Biochemist: The target is subunit IIA of a PTS lactose/cellobiose transporter from Lactobacillales, and the binder is a nanobody directed at a helical surface on it.

The target sequence is: MNDEQVQTVMSIIINAGEARSKSIEAIESIIKNDKKNCEECLKQAHLSLVEAHNDQTKLICLEANESDVELNLITIHSQDHLMTSLVINDLTQEIVKLTEKVNMLETKLNSKL

The starting nanobody is: QVQLQESGGGLVQAGGSLRLSCAASAAVSEFELAGWYRQAPGKERAAAAAADSGGNTFAADSVKGRFTISRDNAKNTVYLQMNSLKPEDTAVYYCAAVESLPSGKGYWGQGTQVTVSS

Predicted structure:
């Protein structure tokens, strides 16, 4: 791989990985009813996914302009990391909403006991 | 939870050498990718070198032949051997790693300062 492809592939994997970690941390935080940290983690996950998406666009442009972009396992795995992290982040937002509702119901139940 | 900690930074004269270490908090060889980024004053963070789980290594053109990345899975440690250091290598060096799928979690270290005096 040339240097530009290497940098792009590395950036995709690293940013996808960070976004996944922050998505999971957001869920862990809201389970503990820590809304502040949950919101910060979701913000950080979003910023990392924006960076990964920009690098994905760069990779597409490299392929379109240079017919000899190397198809190899690490390049393919960068797409797997990005796509699965996008899915996890999308589901995270729904899990956070559900958890907030569960926390609210738990508070109501405890106040009636 | 896996956490990364860097060590080995410091002040060195031009032409000198440093060895950075990055230790994972868990005994794992499950990182699909581990590497080093650097951020020079007033610059964006950029990849310097990385190694994948298959033993392939990658380095930026600016450091090729001078920087060598290695992994010691028995010690959960990633190393960056930096030789023939130049003042333009002055930066904060960050370790980064991503676990293999299905975990896929990514981590950054806190950074270690490398300063190369002329």
């Amino acid at each position: 791989m040339n240097d530009e492809q290497v940098q792009t592939v590395m950036s995709i994997i690293i940013n996808a990985g960070e976004a996944r970690s922050k998505s999971i941390e957001a869920i862990e935080s809201i389970i503990k009813n820590d809304k502040k940290n949950c919101e910060e983690c979701l913000k950080q996950a979003h910023l990392s996914l924006v960076e990964a998406h920009n690098d994905q666009t760069k990779l597409i442009c490299l392929e379109a302009n240079e017919s000899d972009v190397e198809l190899n396992l690490i390049t393919i795995h960068s797409q797997d990391h990005l796509m699965t992290s996008l899915v996890i982040n999308d589901l995270t937002q729904e899990i956070v909403k559900l958890t907030e509702k569960v926390n609210m119901l738990e508070t109501k139940l405890n106040s009636k006991l | 939870q896996v956490q990364l900690q860097e060590s080995g930074g410091g002040l060195v004269q031009a032409g000198g050498s440093l060895r950075l270490s990055c230790a994972a908090s868990a005994a794992v060889s499950e990182f699909e990718l581990a590497g080093w980024y650097r951020q020079a004053p007033g610059k964006e963070r950029a990849a310097a070198a990385a190694a994948d789980s298959g033993g392939n290594t990658f380095a930026a053109d600016s450091v090729k032949g001078r920087f060598t990345i290695s992994r010691d899975n028995a010690k959960n440690t990633v190393y960056l051997q930096m030789n023939s250091l130049k003042p333009e290598d002055t930066a904060v060096y960050y370790c980064a790693a991503v676990e293999s799928l299905p975990s896929g979690k990514g981590y950054w270290g806190q950074g270690t300062q490398v300063t190369v005096s002329s």

How do they meet?

Structural biologist: The structures are computed, and each binding change reflects how a prediction model rates that variant's interface, with nothing measured. Numbering runs sequentially along each chain, without an antibody scheme.

The nanobody's L33, Y37, A50, V98 and W108 cover a hydrophobic patch formed by target M10, I13 and I14. Its CDR3 backbone hydrogen-bonds to target G17, R20 and S21, while its E32 and L101 rest against target H81. Each candidate is compared with the template, the best design so far.

Biochemist: Is the nanobody substitution G104Y favourable or unfavourable for binding?

Structural biologist: Strongly unfavourable, in the prediction. G104 in CDR3 only grazes target G17, R20 and H81, and with tyrosine there is no reliable binding pose. The ring may be hard to accommodate in this template.

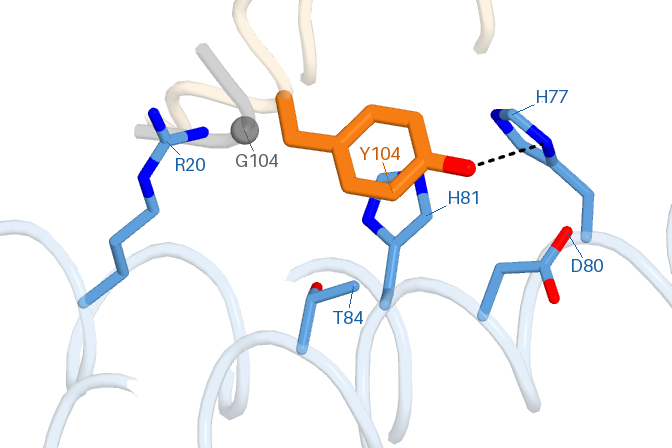
G104Y is shown with the old residue in gray, the new in orange, and target R20, H77, D80, H81 and T84 in blue. In every panel, a dashed line is a polar contact in that particular model; only those that persist from model to model count as bonds in the text.

Biochemist: Does the nanobody bind better with A50D+D52P+G104A?

Structural biologist: No, it is predicted to bind far worse. In CDR2, A50 lies against target M10 and D52 brushes target I74. The candidate cannot be placed with confidence. A charge beside methionine could be costly, but proline and the loss of glycine also restrict the backbone, so the cause is unresolved.

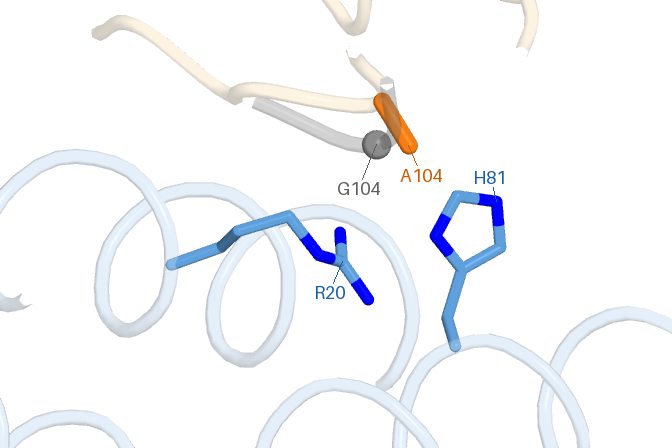
G104A is shown with target R20 and H81.

Biochemist: Suppose L101D+Y107L is introduced. Is binding predicted to drop?

Structural biologist: Yes, it is predicted to drop. In CDR3, L101 packs against target D80 and H81, while Y107 has no steady contact. The new pose is uncertain, but an aspartate at 101 would plausibly repel target D80.

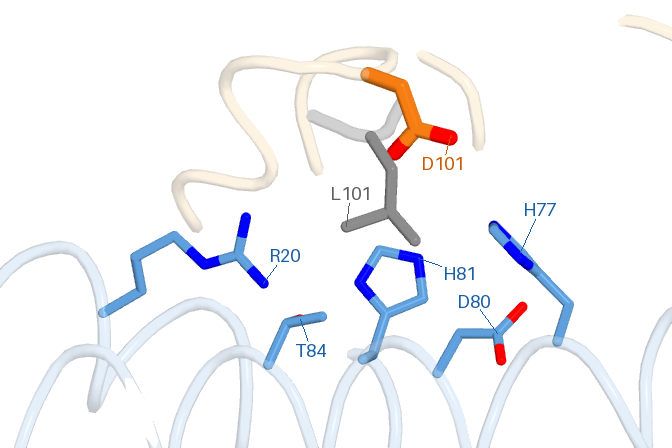
L101D appears among target R20, H77, D80, H81 and T84.

Biochemist: What is the expected outcome of L33F?

Structural biologist: Probably unchanged binding. This CDR1 leucine touches target M10, I13 and I14, and phenylalanine keeps M10 and I13. The patch seems to accept a larger hydrophobic residue without rewarding it, so the template keeps leucine.

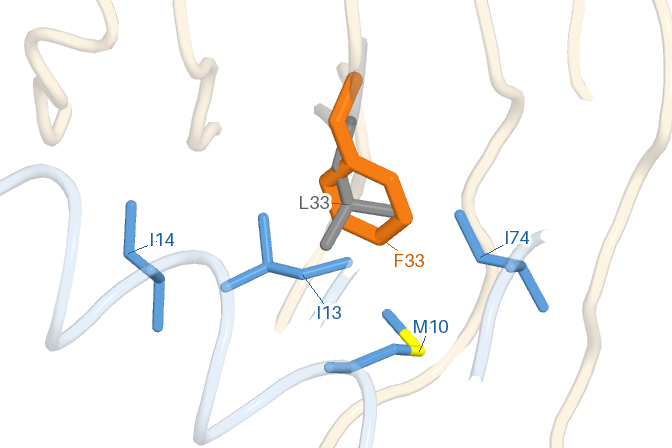
L33F is shown with target M10, I13, I14 and I74.

Biochemist: Is L101T+P102Q favourable or unfavourable?

Structural biologist: It is predicted to be very unfavourable. The template's L101 meets target D80 and H81, and its P102 backbone hydrogen-bonds to target R20. No dependable pose emerges for the candidate. Threonine offers less nonpolar surface, and removing proline may loosen CDR3.

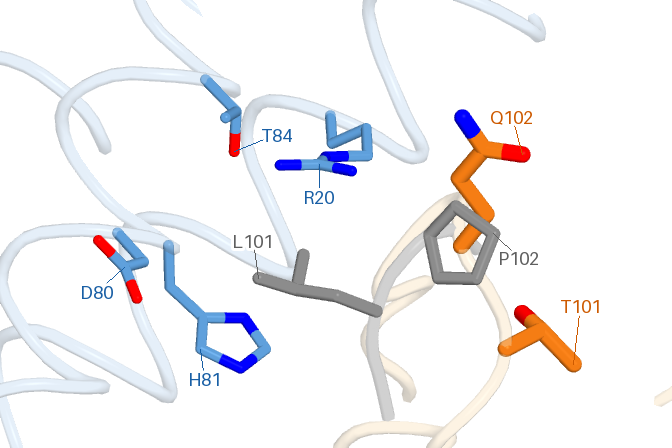
L101T+P102Q is laid onto the template's pose, with target R20, D80, H81 and T84.

Biochemist: Does E99D+S103G give better binding?

Structural biologist: No, the modelled binding is much worse. In CDR3, E99 skims target H81 and the S103 backbone hydrogen-bonds to target R20. Glycine could make that bond too, yet the placement becomes uncertain, perhaps because added flexibility or the shorter acid alters the loop.

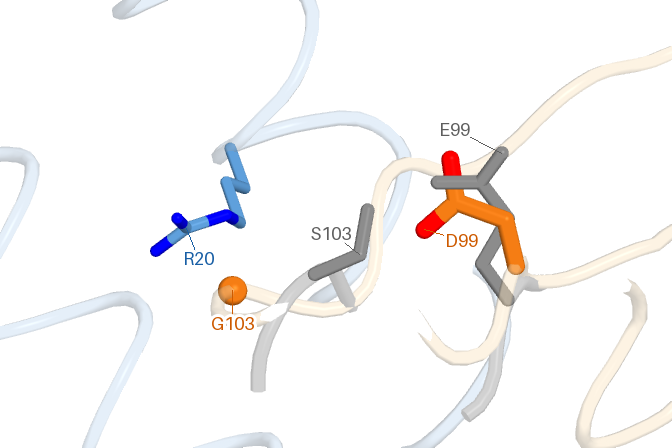
E99D+S103G is shown with target R20.

Biochemist: With L33F+A50K, is binding predicted to drop?

Structural biologist: Yes, a steep drop is predicted, with no trustworthy pose. Both original residues contact target M10. Since L33F alone is neutral, A50K is the likely cause, at least in this pairing. A long, charged side chain probably fits poorly where alanine meets methionine.

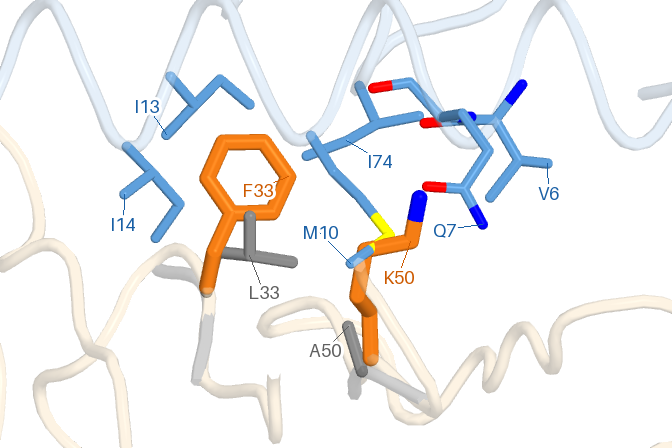
L33F+A50K is overlaid on the template's pose, with target residues including M10, I13 and I14.

Biochemist: What is expected of G104Y+G106H+Y107S?

Structural biologist: Probably greatly diminished binding. G106 in CDR3 makes a backbone-to-backbone hydrogen bond with target G17 and also bonds to target S21. Such a close approach may leave no room for histidine. However, the pose is unresolved and G104Y alone already harms this template, so the other substitutions cannot be judged.

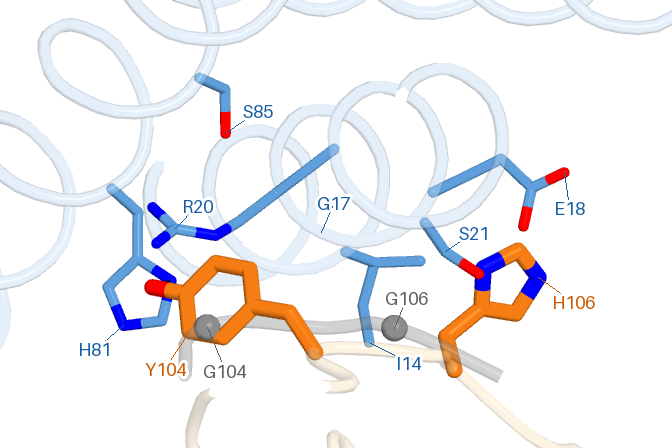
G104Y+G106H appears with target residues including G17, R20, S21 and H81.

Biochemist: Would L33I+A97T+K105V be favourable or unfavourable?

Structural biologist: Neither; the prediction looks neutral. The nanobody's I33 keeps target M10, I13 and I14. In CDR3, T97 loses alanine's faint touch on target I14, and V105 meets target S21 where lysine meets I24. Elsewhere, nanobody E32 gains target I74 and nanobody F58 gains target Q7. These shifts bring no net benefit, so the template stays.

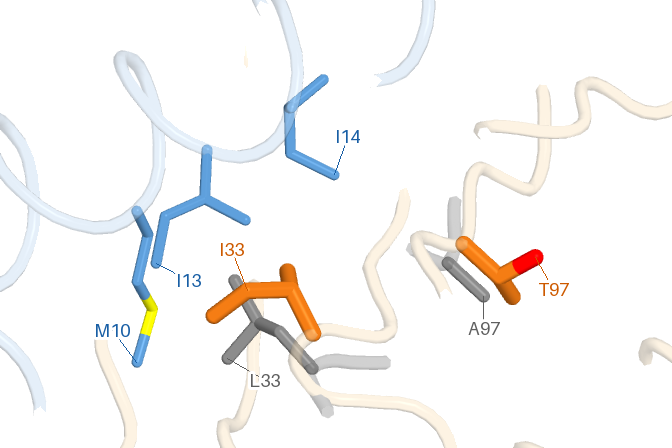
L33I+A97T is shown with target M10, I13 and I14.

Biochemist: Does the nanobody bind better with E99R+G106D?

Structural biologist: No, far worse by prediction, and without a settled pose. E99R reverses a charge near target H81. G106D adds an acid where the CDR3 backbone bonds to target G17 and S21, close to the target's acidic E18. Crowding or repulsion could contribute.

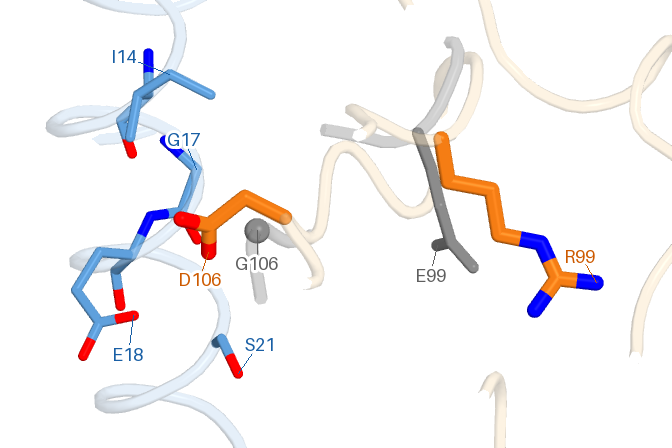
E99R+G106D appears with target I14, G17, E18 and S21.

Biochemist: Assume E32D+S103T+G104Q is introduced. Should binding fall?

Structural biologist: Yes, it is predicted to fall sharply. E32 in CDR1 lies against target H77 and H81, which the shorter aspartate may struggle to reach. The other substitutions add bulk where CDR3 passes target R20. With no credible new pose, these remain possibilities.

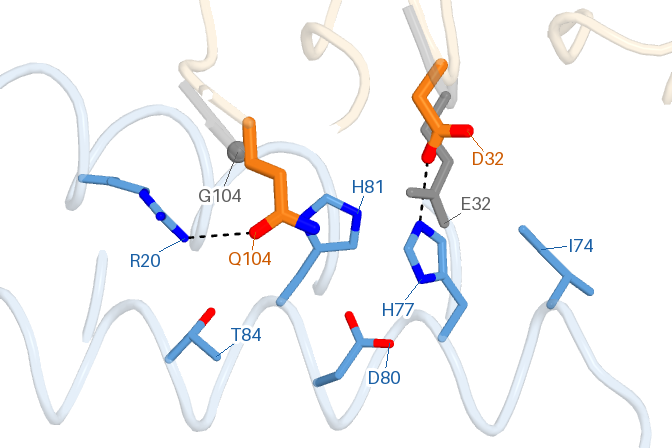
E32D+G104Q is shown with target residues including R20, H77 and H81.

Biochemist: What is the expected outcome of A50F+G106H?

Structural biologist: Probably much weaker binding. Two small nanobody residues give way to rings, one at target M10 and the other at target G17 and S21. The complex is no longer confidently modelled, and either ring might hold the surfaces apart.

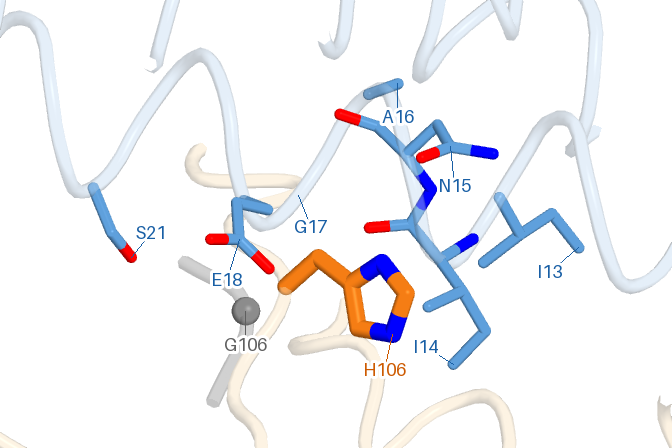
G106H is laid onto the template's pose, with target residues including I14, G17, E18 and S21.

Biochemist: Is F58Y favourable or unfavourable?

Structural biologist: Favourable, according to the prediction, and it enters the template. F58 in CDR2 contacts target M1 and V6, whereas tyrosine retains only M1. It keeps the ring and adds a hydroxyl, but no new hydrogen bond appears in this candidate, so the contacts do not explain the gain.

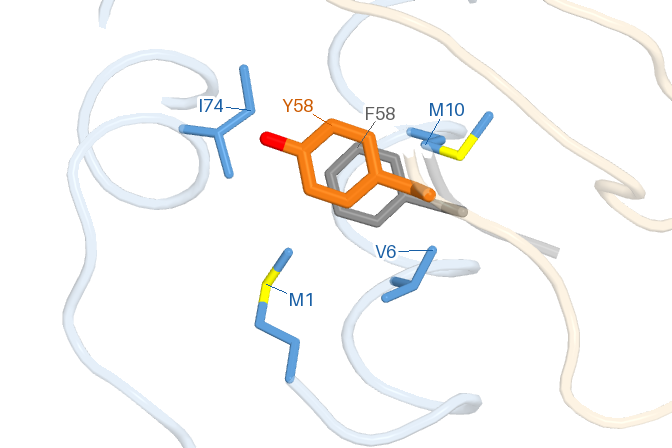
F58Y is shown with target M1, V6, M10 and I74.

Biochemist: On that template, does L101V+G104S+G106L improve binding?

Structural biologist: No, predicted binding is far worse, and the pose is indeterminate. Valine shortens the side chain that reaches target H77, D80 and H81. Both CDR3 glycines near target G17 also acquire side chains, which may obstruct the loop's approach to the helix.

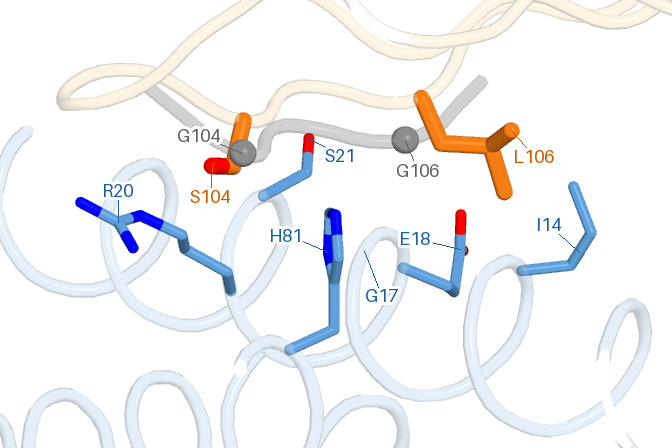
G104S+G106L appears with target residues including G17, R20, S21 and H81.

Biochemist: If V98W+L101E is introduced, is binding predicted to drop?

Structural biologist: Yes, a large loss is predicted. V98 in CDR3 fits against target I13, I14 and G17, where tryptophan may be too big. L101E brings negative charge toward target D80. Either could explain why no reliable arrangement is found.

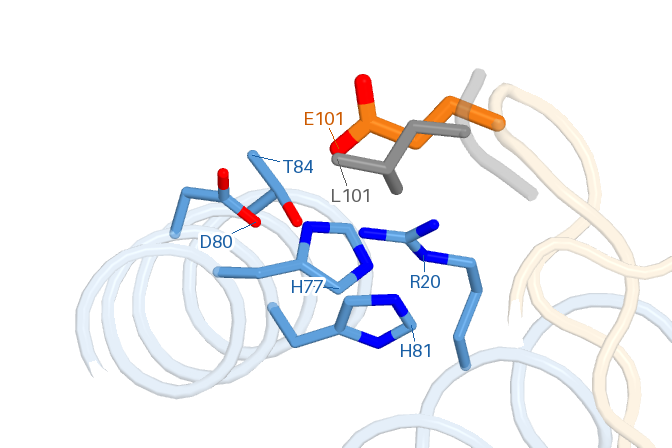
L101E is shown among target R20, H77, D80, H81 and T84.

Biochemist: What is expected of D52F+S53I+G104Y?

Structural biologist: Probably improved binding, and all three join the template. In CDR2, D52 has no steady contact, but F52 reaches target M10 and I74, suitably hydrophobic partners. Position 53 makes no lasting contact before or after. In place of glycine's light touch, Y104 packs against target R20 and H81 and makes a backbone hydrogen bond to R20.

The nanobody's Y58 also gains hydrogen bonds to target D3 and Q7, while its E32 and L101 lose packing on target H81, and L101 on D80 too. G104Y alone is strongly unfavourable in the starting design, so its effect seems to depend on context. F52 may compensate, but no candidate isolates it.

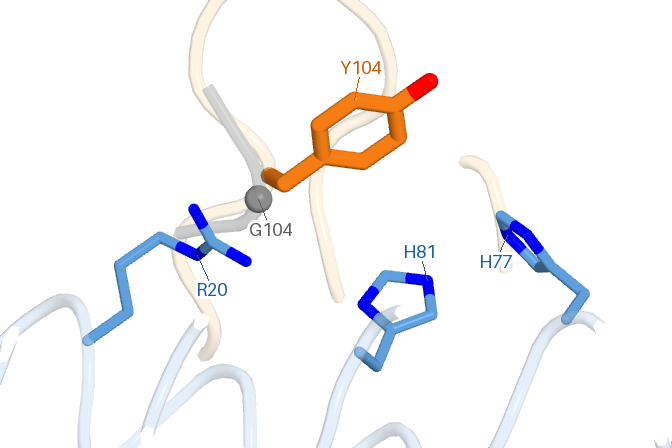
G104Y is shown with target R20, H77 and H81.

Biochemist: Is Y107K favourable or unfavourable?

Structural biologist: It is predicted to be unfavourable, so tyrosine stays. Y107 in CDR3 only brushes target S21, but lysine lands near target K22, where like charges probably repel. The nanobody also loses Q1 packing on target E25, Y58 packing on target Q7, and the Y104 backbone bond to target R20.

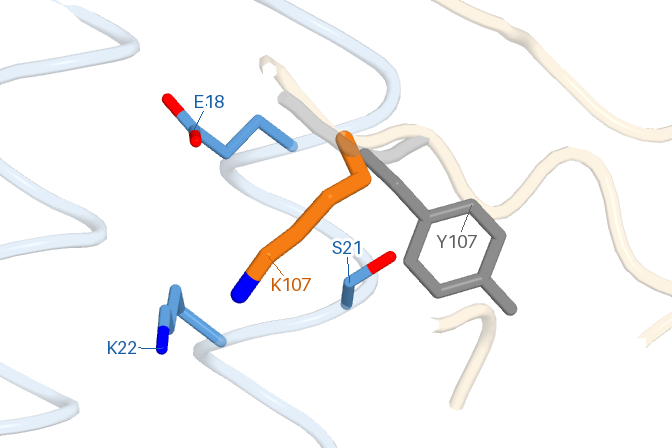
Y107K appears with target E18, S21 and K22.

Biochemist: Does the nanobody bind better with Y104G+K105F?

Structural biologist: Yes, better in the prediction, and this becomes the template. Restoring glycine gives up tyrosine's packing and backbone bond, leaving light contact with target G17, R20 and H81. F105 keeps lysine's contacts with target S21 and I24 and adds R20. Its ring plausibly suits isoleucine and the nonpolar stretch of arginine.

The nanobody's E32 regains target H81, and its Y37 and A50 pick up target M10, although its Q1 loses target E25 and its W108 loses a hydrogen bond to target N15. The two substitutions arrive together, so neither takes sole credit.

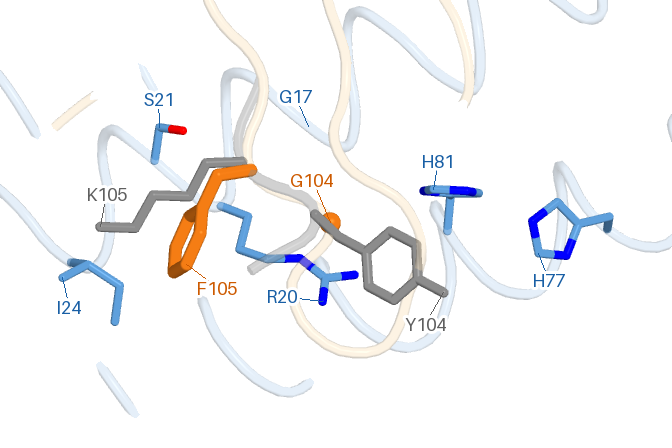
Y104G+K105F is shown with target G17, R20, S21, I24, H77 and H81.

Biochemist: Which design is best overall?

Structural biologist: The one carrying D52F+S53I+F58Y+K105F, with glycine back at 104. It is predicted to bind far better than the start, with a confidently modelled interface.

Its sequence is: QVQLQESGGGLVQAGGSLRLSCAASAAVSEFELAGWYRQAPGKERAAAAAAFIGGNTYAADSVKGRFTISRDNAKNTVYLQMNSLKPEDTAVYYCAAVESLPSGFGYWGQGTQVTVSS

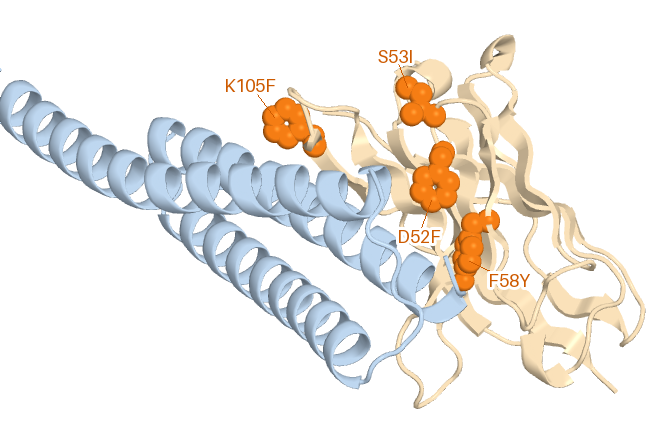
The final complex shows the target in pale blue, the nanobody in pale orange, and side chains that differ from the start as orange spheres.

Biochemist: So what does this target want from a binder?

Structural biologist: The predictions favour hydrophobic cover for target M10, I13 and I14, supplied by nanobody L33, Y37, A50, F52, V98 and W108. Position 33 appears to accept other hydrophobic residues. They also favour designs with tyrosine at 58, hydrogen-bonding to target D3 and Q7, and phenylalanine at 105, against target R20, S21 and I24.

CDR3 is best kept close to the helix, with the backbones of P102 and S103 bonding to target R20, and G106 to target G17 and S21. Nanobody E32 and L101 cover target H77 and H81. Every candidate replacing L101 or G106 fares worse, though always alongside other substitutions. Glycine is the safer choice at 104, with tyrosine tolerated in one combination.

The predictions argue against charge or bulk at nanobody position 50, a large ring at 98, any side chain at 106, an acid at 101 near target D80, and lysine at 107 near target K22. The evidence is most direct for lysine at 50 and 107; the rest is inferred from combined substitutions.